Scientist: A phenylalanine lies among the strand residues of this site, with a tyrosine and lysines for company. The target is a T9SS type A sorting domain-containing protein from Formosa undariae, and the binder is an antibody Fv, numbered sequentially along each chain.

Target: PVPAKNTLNIKGITKDTTVQIYNITGALVQSTAIRVNAAAIDTSSLNSGIYFIKIENTVKKFVINK

Starting Fv: VH: QVQLQESGPGLVKPSETLSLTCTVSGGSLSGDYAFWGWIRQPPGKGLEWIGSISYEGWAMYNPSLKSRVTISVDTSKNQFSLKMNSMTAADTAVYYCARFTGSYSASSGTLQANPDTYWGQGTLVTVSS VL: QSALTQPPSVSGAPGQRVAISCTGSSANIGAGNAVHWYQQLPRTAPKLLIYGTSNRPSGVPDRFSGSQSGTSASLVITGLQPEDEADYFCQSVDNSLKGMVFGTGTKVTVL

Colleague: Both the complexes and the binding outcomes are computed, not measured. In the starting model, heavy-chain Y33 rests on that phenylalanine, target F52, while heavy-chain D32 and E56 form salt bridges with target K61. Light-chain CDR-L3 meets the stretch from target N23 to V29.

Scientist: What comes of heavy-chain Y to W at position 104 and L to V at position 111?

Colleague: The pair comes out ahead in the prediction and becomes the current lead. In CDR-H3, Y104 touched target V59, and the broader tryptophan also reaches target F52. Residue 111 goes from grazing target G26 to packing against target Y22. Either added aromatic contact could help.

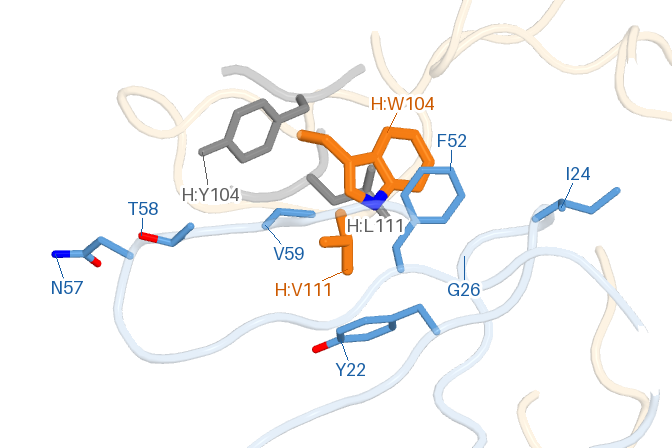
Heavy-chain Y104W and L111V near target Y22, F52 and V59, with old side chains gray, new ones orange and target residues blue. Dashes in these pictures mark polar contacts in a single prediction; the description keeps to bonds found in a majority of the models.

Scientist: And heavy-chain W to R at position 104, with light-chain V to F at position 93?

Colleague: The calculation strongly disfavors them and finds no reliable binding arrangement. Arginine puts charge where tryptophan covered the nonpolar target F52 and V59. In CDR-L3, phenylalanine may be too bulky where valine met target G26 and A27.

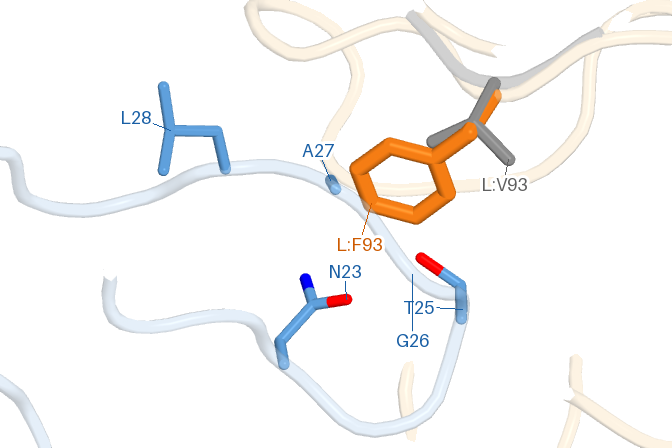
Light-chain V93F overlaid on the earlier pose, near target G26 and A27.

Scientist: What about light-chain N to W at position 95 and G to F at position 99?

Colleague: They fall far behind in the prediction, with no trustworthy pose. N95 hydrogen-bonded to the backbone of target L28, and G99 skimmed target T25 and A27. Two large rings might disrupt that bond or crowd CDR-L3.

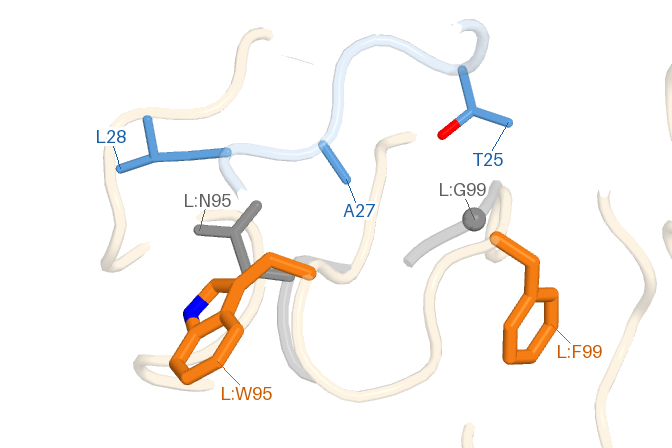
Light-chain N95W and G99F overlaid on the earlier pose, near target T25, A27 and L28.

Scientist: How about heavy-chain E to T at position 56, M to L at position 60 and G to D at position 109?

Colleague: The modelled interaction gets much weaker, and the pose is uncertain. In CDR-H2, threonine cannot keep E56's salt bridge to target K61, a plausible cost. But M60 lay against target I24 and T25, and CDR-H3's G109 brushed target K54, so the causes are entangled.

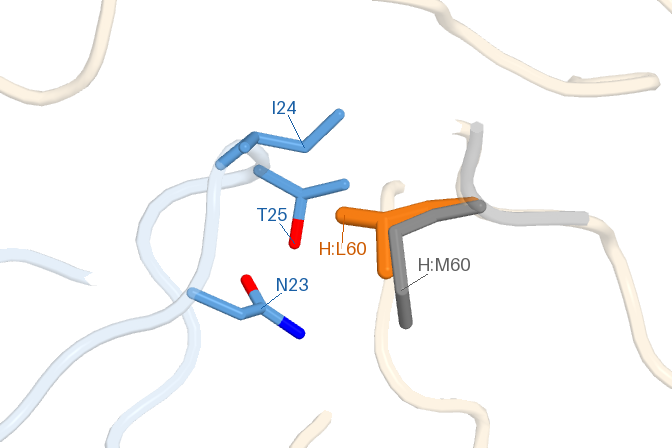
Heavy-chain M60L overlaid on the earlier pose, near target N23, I24 and T25.

Scientist: Take heavy-chain Y to A at position 33, S to R at position 54 and Y to F at position 55.

Colleague: That set is heavily disfavored by the calculation, leaving no dependable complex. Alanine removes the CDR-H1 ring that covered target F52. In CDR-H2, arginine brings bulk and charge where serine grazed target I24 and I50, and residue 55 loses its hydroxyl near target K61. Any could contribute.

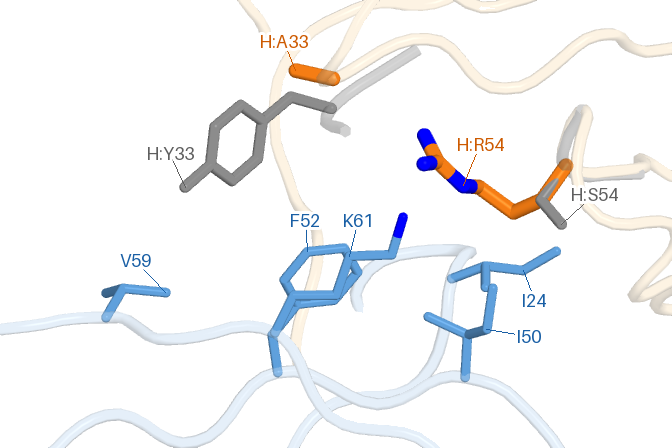
Heavy-chain Y33A and S54R overlaid on the earlier pose, near target I24, I50 and F52.

Scientist: What of heavy-chain W to Y at position 104 and V to T at position 111, plus light-chain G to A at position 99?

Colleague: They come out behind in the prediction. Tyrosine keeps target F52 and V59, and alanine skims the target as glycine did. The more polar threonine loses target Y22, however, and light-chain K98 loses its backbone hydrogen bond to target N23. Those losses may explain it.

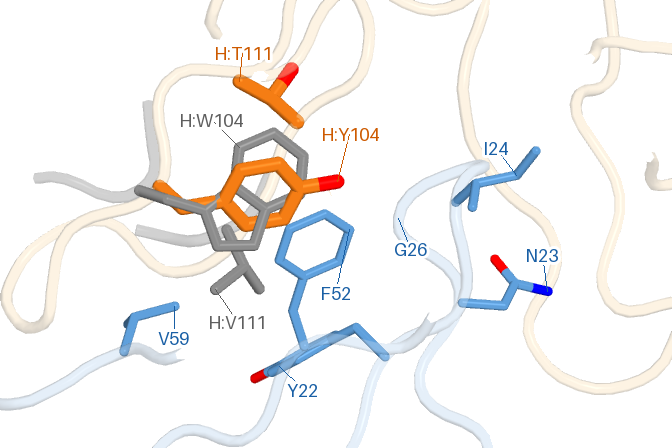
Heavy-chain W104Y and V111T near target Y22, F52 and V59.

Scientist: And heavy-chain G to Y at position 109 alone?

Colleague: The modelled interaction gets stronger, making this the current lead. Glycine brushed target K54, and tyrosine only brushes target Y22, so the contacts don't explain the gain. Replacing a flexible glycine might steady CDR-H3.

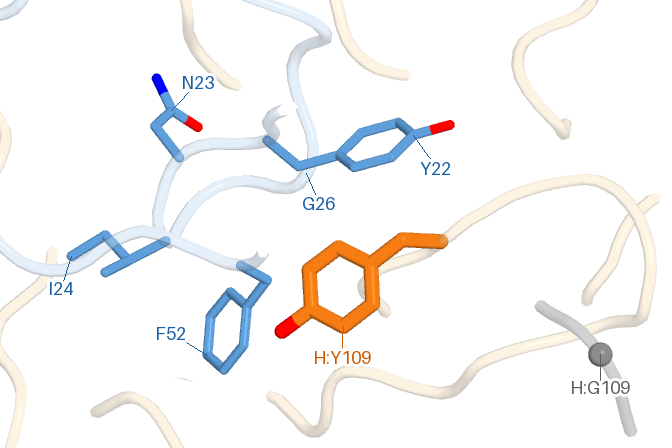
Heavy-chain G109Y near target Y22 and F52, with the old binder overlaid on the new pose.

Scientist: How do heavy-chain E to D at position 56 and light-chain M to T at position 100 fare?

Colleague: They land far behind in the prediction, without a credible pose. E56 touched target I50 and paired with target K61, and aspartate may be too short to do both. CDR-L3's M100 only grazed target T25, but its replacement could also matter.

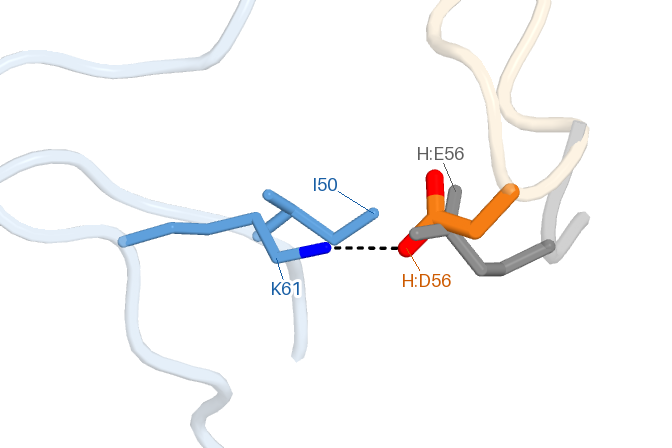
Heavy-chain E56D near target I50 and K61.

Scientist: What happens with heavy-chain W to Y at position 58, A to E at position 106 and V to M at position 111?

Colleague: The calculation favors the trio, which becomes the current lead. In CDR-H2, tyrosine keeps tryptophan's contacts with target S48, G49, I50 and V63, losing N65. E106 in CDR-H3 has no steady partner here, just like the alanine. Valine merely grazed target G26 in the preceding lead, whereas the longer methionine packs against it and target F52. That reach may help, though it isn't isolated.

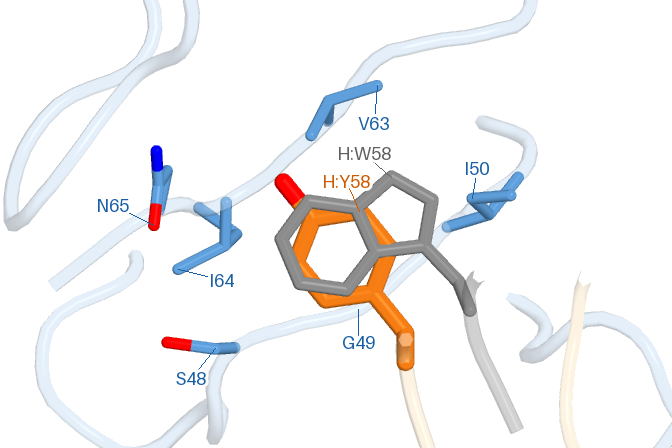
Heavy-chain W58Y near target S48, G49, I50 and V63.

Scientist: Then heavy-chain Y to D at position 109, with light-chain K to T at position 98?

Colleague: The modelled interaction weakens. In the current lead, Y109 lies against target K54, N57 and V59, hydrogen-bonding with K54 and N57. Aspartate trades these for a salt bridge to target K54 and a backbone bond to target Y22. T98 in CDR-L3 keeps lysine's contacts with target N23 and V29, so the lost ring is the likelier cause.

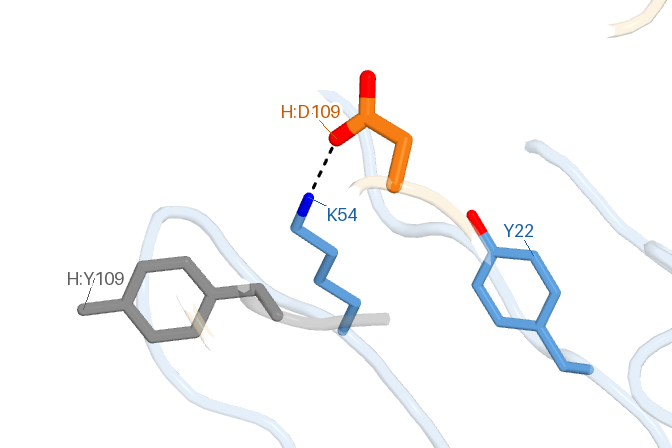
Heavy-chain Y109D near target Y22 and K54, with the old binder overlaid on the new pose.

Scientist: And heavy-chain F to Y at position 35 with W to F at position 104?

Colleague: Both stay aromatic, yet the pair is sharply disfavored by the calculation and has no convincing pose. CDR-H1's F35 sat against target I24 and T25, where a hydroxyl may be hard to bury. Phenylalanine also offers less surface than W104 gave target Y22 and V59.

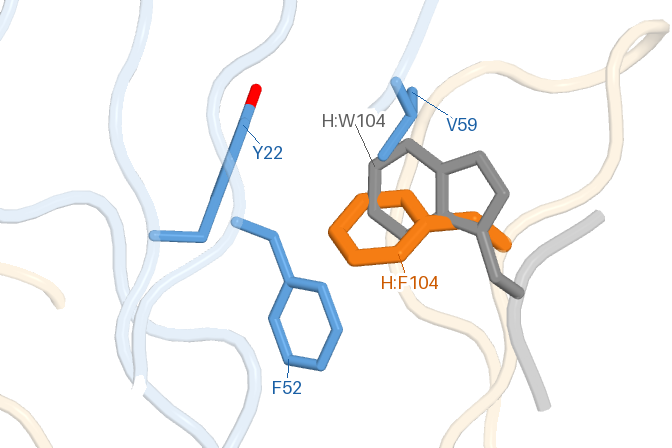
Heavy-chain W104F near target Y22, F52 and V59.

Scientist: What about heavy-chain Y to R at position 109 and light-chain G to R at position 99?

Colleague: This round comes out behind in the prediction. R109 gives up tyrosine's contacts and only grazes target Y22, perhaps repelled by target K54. R99 skims target T25 and A27 no better than glycine. New packing elsewhere apparently doesn't compensate.

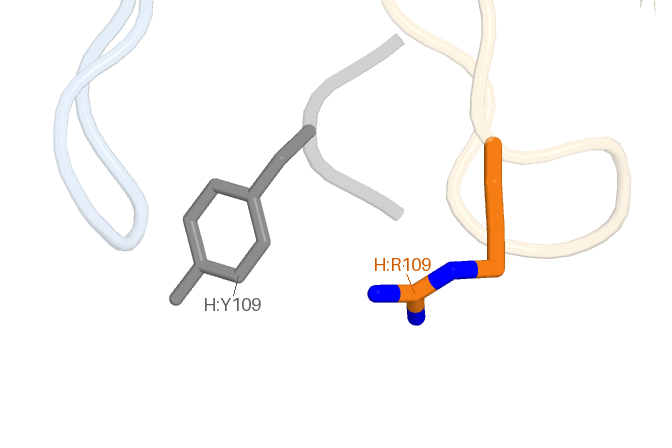
Heavy-chain Y109R, with the old binder overlaid on the new pose and no target residue close enough to draw.

Scientist: Does light-chain K to R at position 98 change anything?

Colleague: The prediction is about level, so the current lead stays. Arginine keeps the backbone bond to target N23 and the packing on target V29, and adds a hydrogen bond to V29's backbone. That bond may simply replace one with water.

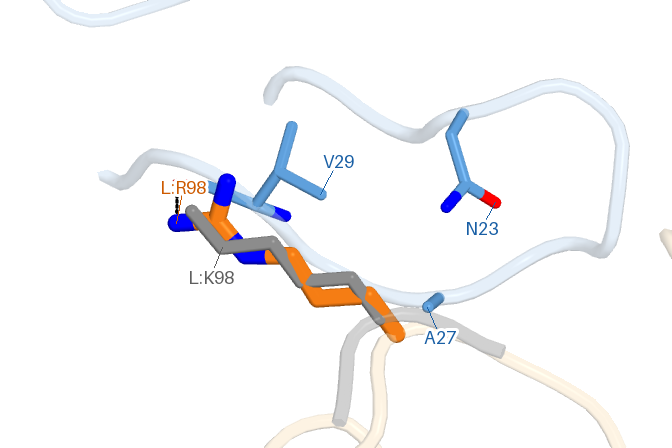
Light-chain K98R near target N23, A27 and V29.

Scientist: How about heavy-chain Y to W at position 33 and Y to K at position 109?

Colleague: The modelled interaction gets weaker. W33 keeps target F52 and adds target V59, but K109 holds none of tyrosine's contacts. Losing that ring again looks costly, although the tryptophan's own effect is unknown.

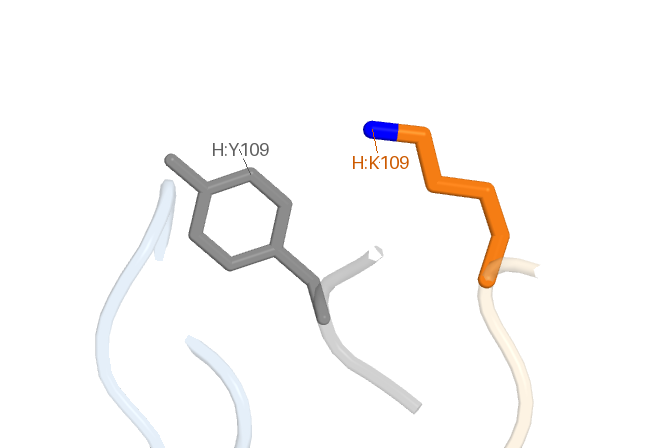
Heavy-chain Y109K, with the old binder overlaid on the new pose and no target residue close enough to draw.

Scientist: And heavy-chain M to L at position 60 with G to L at position 102?

Colleague: They come out ahead in the prediction and are carried into the current lead. L60 keeps target N23 and I24 but releases T25. In CDR-H3, G102 had no steady contact, while leucine packs against target I24 and T25, plausibly filling a gap. Heavy-chain F35 also shifts from target T25 to F52. So L60, part of the disfavored fourth round, is at least tolerated here.

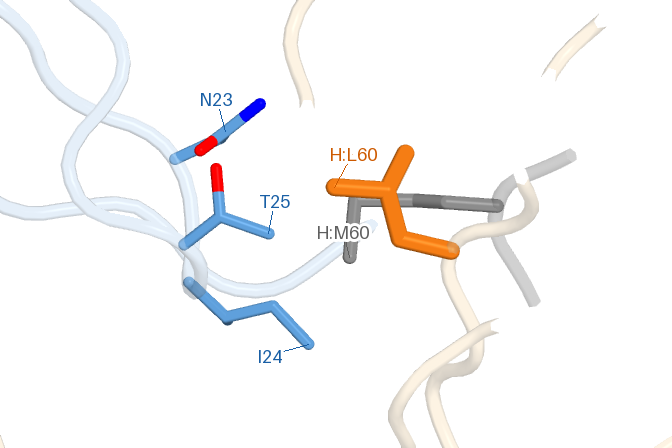
Heavy-chain M60L near target N23, I24 and T25.

Scientist: What follows from heavy-chain S to V at position 54 and W to D at position 104?

Colleague: The calculation disfavors them. Valine packs against target I24, which serine only grazed. But W104 spanned target Y22, K54 and V59, and the small, charged aspartate keeps only V59. A salt bridge from heavy-chain E106 to target K54 also disappears. The losses seem to outweigh the gain.

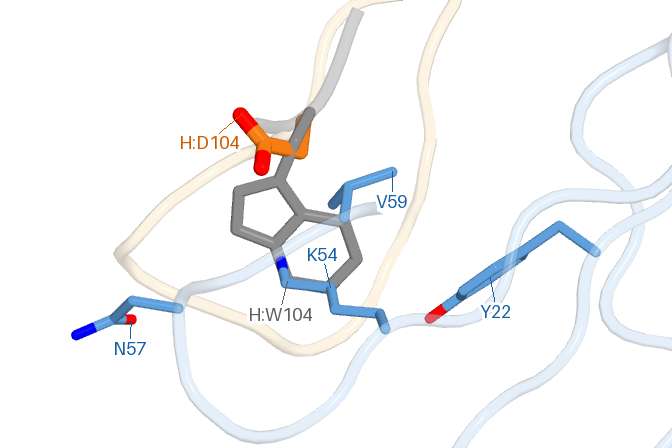
Heavy-chain W104D near target Y22, K54 and V59.

Scientist: And heavy-chain S to D at position 54 with T to W at position 110?

Colleague: The modelled interaction gets far weaker. D54 gains a salt bridge to target K61, and CDR-H3's residue 110 goes from skimming target Y22 and G26 to packing against target F52. Yet heavy-chain F35 loses target F52, heavy-chain W49 loses target T25, and heavy-chain M111 loses target Y22. The newcomers may displace better-fitting neighbours.

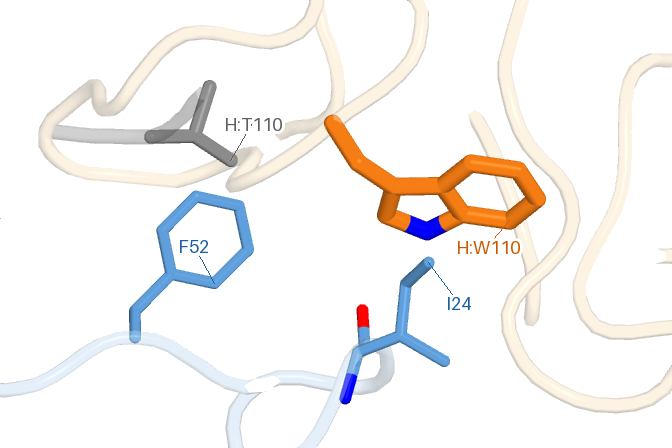
Heavy-chain T110W near target I24 and F52, with the old binder overlaid on the new pose.

Scientist: Which design is best overall?

Colleague: The one from round fifteen, far ahead of the start in the prediction, with a confidently modelled interface. It carries heavy-chain Y58, L60, L102, W104, E106, Y109 and M111, and the original light chain.

Final Fv: VH: QVQLQESGPGLVKPSETLSLTCTVSGGSLSGDYAFWGWIRQPPGKGLEWIGSISYEGYALYNPSLKSRVTISVDTSKNQFSLKMNSMTAADTAVYYCARFTLSWSESSYTMQANPDTYWGQGTLVTVSS VL: QSALTQPPSVSGAPGQRVAISCTGSSANIGAGNAVHWYQQLPRTAPKLLIYGTSNRPSGVPDRFSGSQSGTSASLVITGLQPEDEADYFCQSVDNSLKGMVFGTGTKVTVL

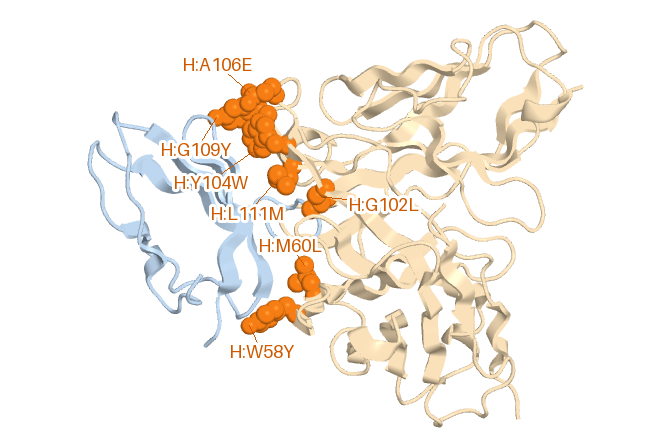
The final complex, with the target pale blue, the binder pale orange and side chains that differ from the start as orange spheres.

Scientist: So what does this target want from a binder?

Colleague: The predictions favor broad aromatic and nonpolar coverage, though most substitutions come in groups, which blurs individual credit. Heavy-chain Y33, F35 and M111 surround target F52, and heavy-chain W104 spans target Y22, K54 and V59. Heavy-chain L60, L102 and framework W49 cover target N23 to T25, while heavy-chain Y58 covers target G49, I50 and V63. Tyrosine is favored at heavy-chain 109, although it has no steady contact in the final model.

Acidic side chains suit the lysines: heavy-chain D32 and E56 pair with target K61, and heavy-chain E106 with target K54. Light-chain N95 and a lysine or arginine at 98 supply hydrogen bonds to target L28 and N23, respectively.

The calculation disfavors variants with charge at heavy-chain 104 or 109, a shorter side chain at heavy-chain 56, or added rings in CDR-L3, and those that buy a new contact at the expense of established packing.